Target, a DUF4426 domain-containing protein from Gammaproteobacteria: MQKHKFKHTLLSLALLLCSLTALATDKPNQTDFERYTVRHVIFNSTFILPEIARSYGIKRSKYESLINVSVSELGQSGGLAVKLSGTSRNLLQQQKVLEFIEIKEQGTTYYLAPIKISGEEILHLHLSVVPEGEQAPLEVKFSQKVYSD

Starting design, an 81-residue minibinder: MPKPSLLEQIKFQEFIEAVIKYFEKHGLDVDIEEFRKFAKKVLEELNKSGAYKKFIKLFQNNEEEMIEFYVREFFADLYEQ

Binder helix 1 lies across a largely nonpolar site that includes target V41, F43, F47, I48, L49 and Y110. Helix 2 reaches target F47 and Y147, and helices 2 to 4 meet the target's leucine-rich N-terminal stretch. All structures and binding outcomes here come from computational prediction rather than measurement. Edits are numbered on the binder, and each variant is compared with the current lead, initially the starting design.

## Variant 1: P4V/R36Y

Loop residue P4 rests on target L49, and R36 in helix 2 lies against target Y147. The pair is predicted to be helpful and becomes the current lead. V4 only grazes target L49 and I52, Y36 stays on Y147, and the binder repositions so that its P2 meets target E51 and I52. An aromatic partner may suit Y147, but neither edit is isolated.

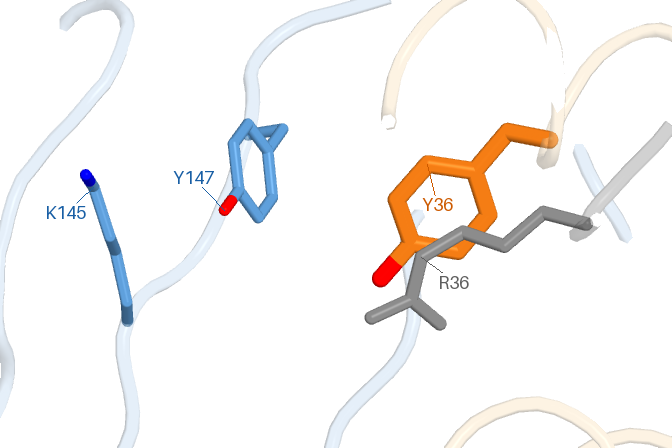
R36Y beside target K145 and Y147, with the old side chain gray, the new one orange and target residues blue. The close-ups each come from a single predicted structure, whose polar contacts are dashed; the description keeps to bonds found in a majority of the models.

## Variant 2: E17D

E17 in helix 1 contacts target V41 and hydrogen-bonds to target Q144. Shortening it is predicted to be harmful, so the lead stands. D17 merely brushes these residues and target N29 and I42. Aspartate keeps the charge but probably lacks the reach.

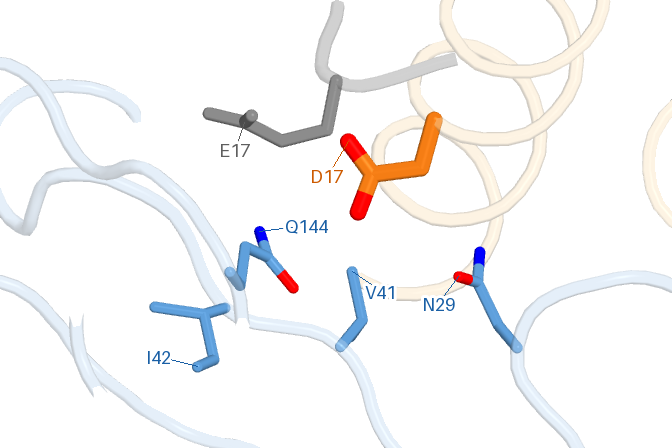
E17D with target N29, V41, I42 and Q144.

## Variant 3: A18I

A18 in helix 1 makes only faint contact with target P28 and N29. Isoleucine is predicted to be helpful and joins the lead. Its contacts are just as faint, while the binder shifts and its E17 leaves target V41, so the contacts do not explain the gain.

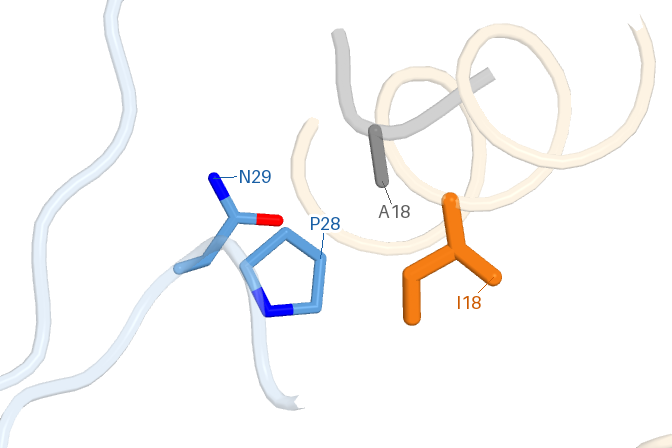
A18I near target P28 and N29.

## Variant 4: K21D

K21 in helix 1 lies against target P28. The edit is predicted to be harmful and is dropped. D21 still meets P28 in an altered binding position. Lysine's long aliphatic stem may suit the proline ring better than a short carboxylate does.

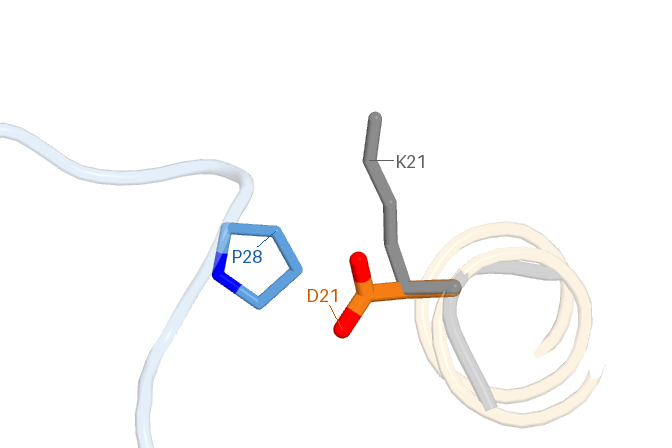
K21D at target P28, with the old binder overlaid on the new pose.

## Variant 5: L43Y/E73S

L43 in helix 2 contacts target L49, while E73 in helix 4 has no lasting partner on the target. Together the edits are predicted to be harmful and are discarded. Y43 keeps L49 and S73 remains unengaged, but binder K40 loses target T46 and binder N47 loses L49. The bulkier tyrosine may displace helix 2, though E73S could also contribute.

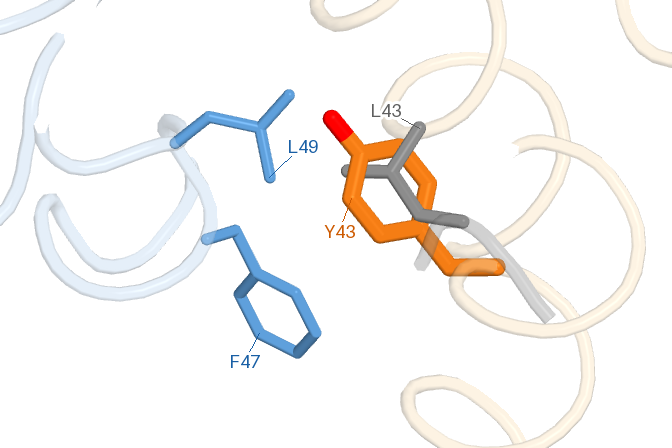
L43Y with target F47 and L49.

## Variant 6: Q13N/H26N

Both residues are in helix 1, where Q13 sits against target F43 and F47 and H26 makes no consistent target contact. The pair is predicted to be harmless but brings no gain, leaving the lead unchanged. N13 retains both phenylalanines and N26 stays free, which may explain the tolerance.

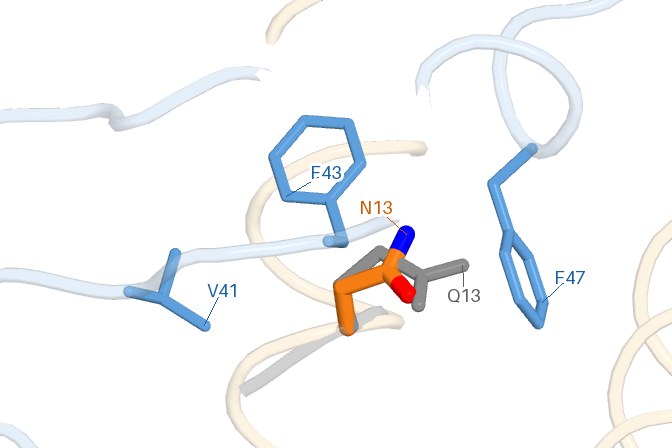
Q13N with target V41, F43 and F47.

## Variant 7: L7F/I18M

In helix 1, L7 contacts target T108 and Y110, and I18 skims target P28 and N29. This variant is predicted to be harmful and is set aside. F7 keeps the same partners and M18 settles on P28, but the shifted binder brings its E33 near target E120. Repulsion between these acids is possible, and neither edit can be singled out.

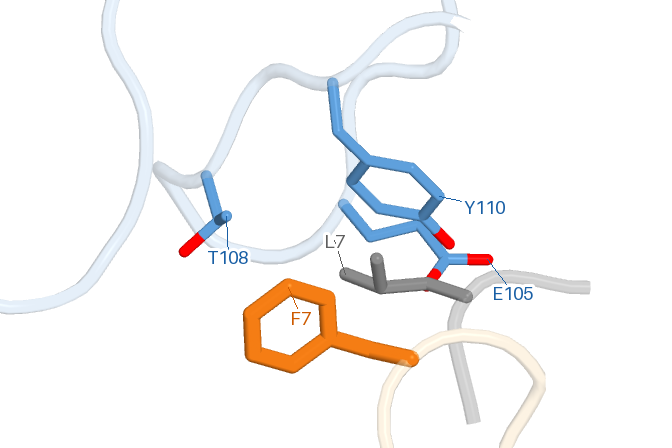
L7F with target E105, T108 and Y110.

## Variant 8: H26Y/K40L

H26 has no regular target partner, whereas K40 in helix 2 hydrogen-bonds to target T46 and lies along T46 and F47. The combination is predicted to be strongly harmful and is rejected. Neither new residue holds a target contact, and binder L6 loses target I48. Removing lysine's reach and hydrogen-bond donor is the likelier cause, although H26Y is not tested separately.

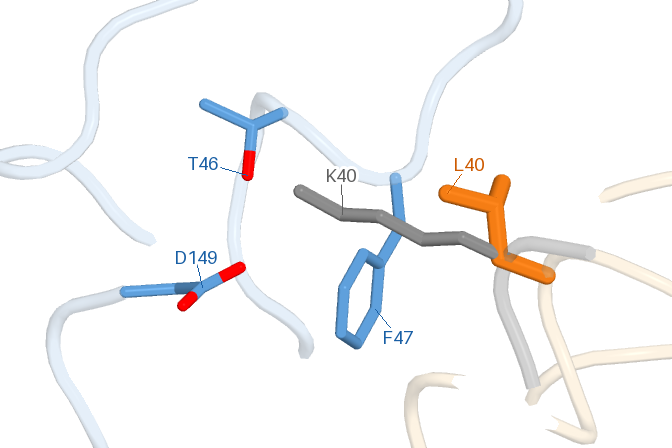
K40L with target T46, F47 and D149.

## Variant 9: E33K

E33 in helix 2 has no persistent target contact. Reversing its charge is predicted to be harmless, with no benefit, and the lead is retained. K33 also finds no partner, suggesting that charge here matters little in this binding position.

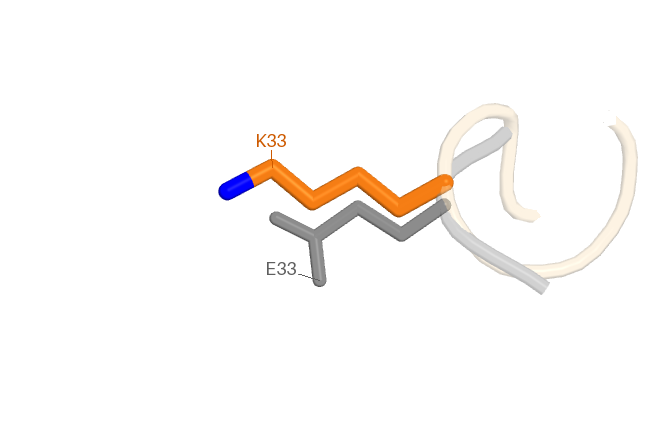
E33K, with no target residue close enough to draw.

## Variant 10: Q9I/Q13M

In helix 1, Q9 contacts target I48 and L49 and hydrogen-bonds to the L49 backbone, while Q13 meets target F43 and F47. The double edit is predicted to be helpful and gives the new lead. I9 and M13 keep those neighbors, without the hydrogen bond. As the binder resettles, its N62 reaches target L20 and its E63 hydrogen-bonds to target T25. Nonpolar side chains plausibly suit this hydrophobic patch better than amides, though the credit cannot be divided.

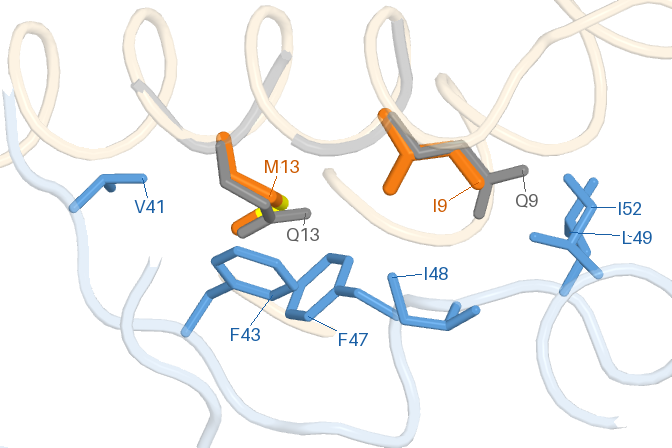
Q9I/Q13M with target V41, F43, F47, I48, L49 and I52, the old binder overlaid on the new pose.

## Variant 11: S5E/E44F

Loop residue S5 lightly touches target I52 and E105, and E44 in helix 2 has no stable target contact. The pair is predicted to be harmful and is not kept. F44 reaches target L49, but E5 sits near the like-charged E105, and binder P2 and L6 lose contacts. Repulsion may be unsettling the binder's N-terminus.

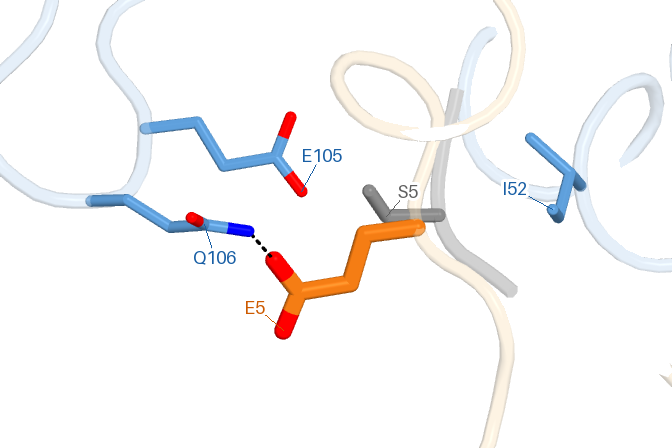
S5E with target I52, E105 and Q106, the old binder overlaid on the new pose.

## Variant 12: A39G/E44F

In helix 2, A39 rests against target F47 and E44 is unengaged. These edits are predicted to be harmless without improving on the lead, which stays. G39 hardly reaches F47, F44 contacts target L49, and binder L6 loses target I48 and I58. Gains and losses may cancel.

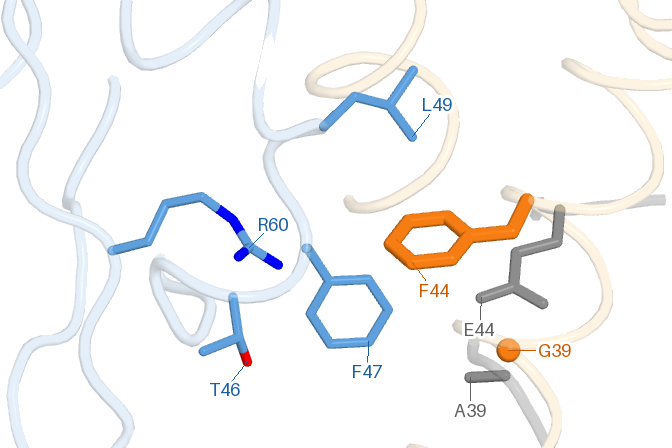
A39G/E44F with target T46, F47, L49 and R60.

## Variant 13: M13L/E64P

M13 lies on target F43 and F47, and E64 in helix 4 contacts target L23. The result is predicted to be harmful, so both original residues remain. L13 keeps both phenylalanines, but P64 only grazes target T21, and binder N62 loses target L20 while binder E63 loses its hydrogen bond. Proline may distort the start of helix 4, though M13L could share the cost.

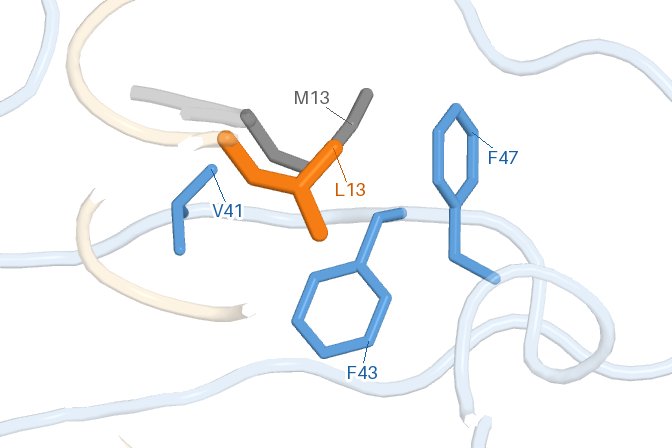
M13L with target V41, F43 and F47.

## Variant 14: E17L/E80K

E17 contacts target V41 and hydrogen-bonds to target Q144, while E80 in helix 4 brushes target K5. The variant is predicted to be harmful and is dropped. L17 touches target P28, N29, V41 and Q144 but cannot form that bond, K80 makes no lasting contact, and binder N62 and E63 lose their partners. Together with E17D, this suggests that position 17 favors both length and polarity, although E80K confounds the comparison.

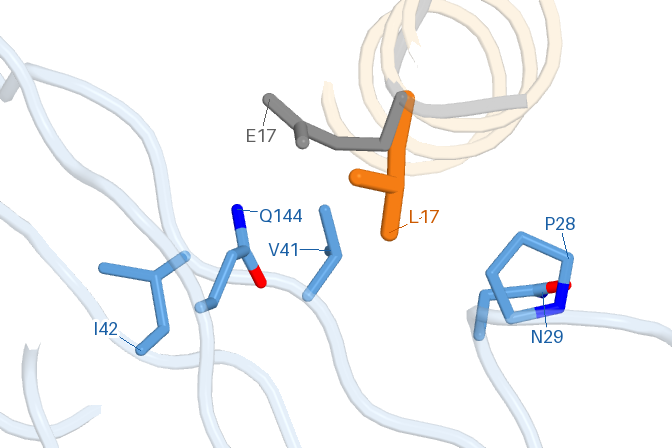
E17L with target P28, N29, V41, I42 and Q144.

## Variant 15: E44F

E44, which has no consistent target partner, is now edited alone. The change is predicted to be harmless but no better, and is not adopted. F44 meets target F47 and L49, while binder L6 loses target I48 and I58 and binder E17 loses its hydrogen bond. The new packing seems to offset these losses, pointing to S5E as the likely liability in variant 11.

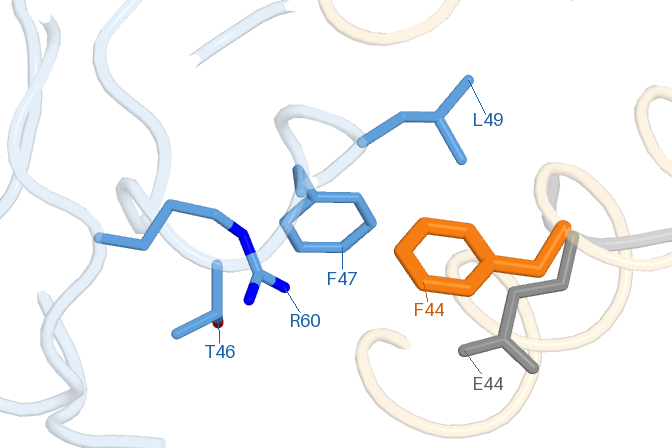
E44F with target T46, F47, L49 and R60, the old binder overlaid on the new pose.

## Variant 16: E63A

E63 in helix 4 touches and hydrogen-bonds to target T25. Alanine is predicted to be harmful, and the lead holds. A63 has no reliable contact, and binder N62, L6 and E17 also lose interactions. The glutamate probably helps hold the binder in position.

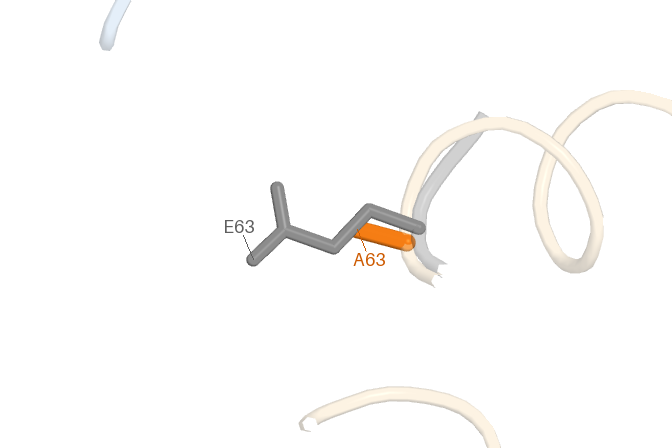
E63A, with the old binder overlaid on the new pose and no target residue close enough to draw.

## Variant 17: I18H/N62I

In the current lead, I18 contacts target P28 and loop residue N62 contacts target L20. The pair is predicted to be harmful and is discarded. H18 stays on P28, but I62 loses L20 and binder E63 separates from target T25. A branched side chain may fit this loop poorly, though neither edit is isolated.

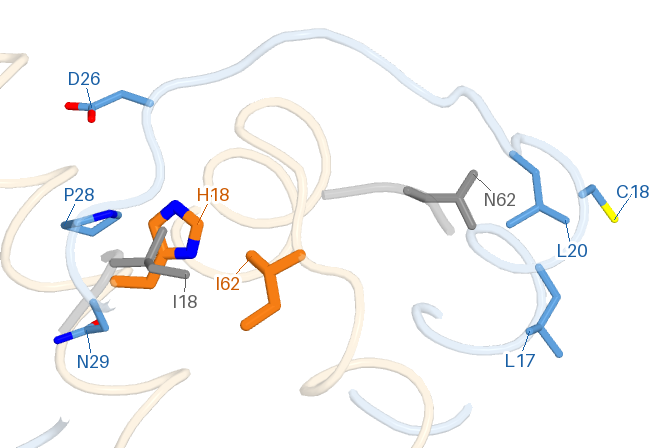
I18H/N62I with target L17, C18, L20, D26, P28 and N29.

## Final design

The best design is variant 10, which carries P4V/Q9I/Q13M/A18I/R36Y. It is predicted to bind far better than the start, with a confidently modelled interface.

Final sequence: MPKVSLLEIIKFMEFIEIVIKYFEKHGLDVDIEEFYKFAKKVLEELNKSGAYKKFIKLFQNNEEEMIEFYVREFFADLYEQ

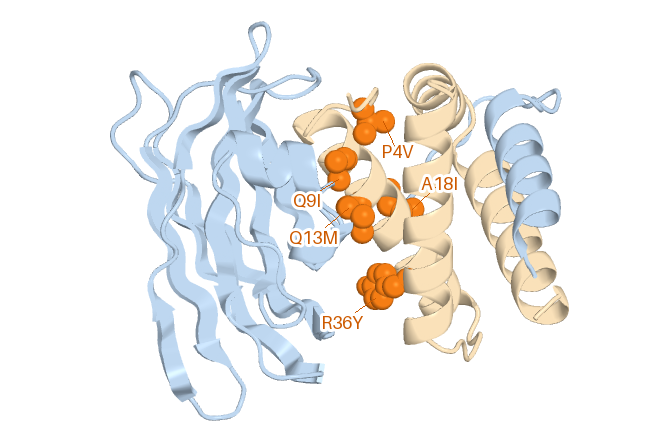
The final complex, with the target pale blue, the binder pale orange and side chains that differ from the start as orange spheres.

The predictions favor a nonpolar face on helix 1, with binder L6, L7, I9, I10 and M13 covering target F43, F47, I48, L49 and Y110. Isoleucine at 18 and lysine at 21 suit target P28, and Y36 lies against target F47 and Y147, although its benefit is seen only alongside P4V. Long polar side chains are favored around this core: binder E17 for target Q144, E63 for target T25, and probably K40 for target T46 and D149.

The predictions disfavor aspartate at 17 or 21 and alanine at 63. On the evidence of paired edits, they also disfavor leucine at 40, an acid at 5 near target E105, and changes at 62 or 64 that loosen the hold on target L20 to T25. Lysine at 33 and phenylalanine at 44 appear tolerated but bring no predicted gain.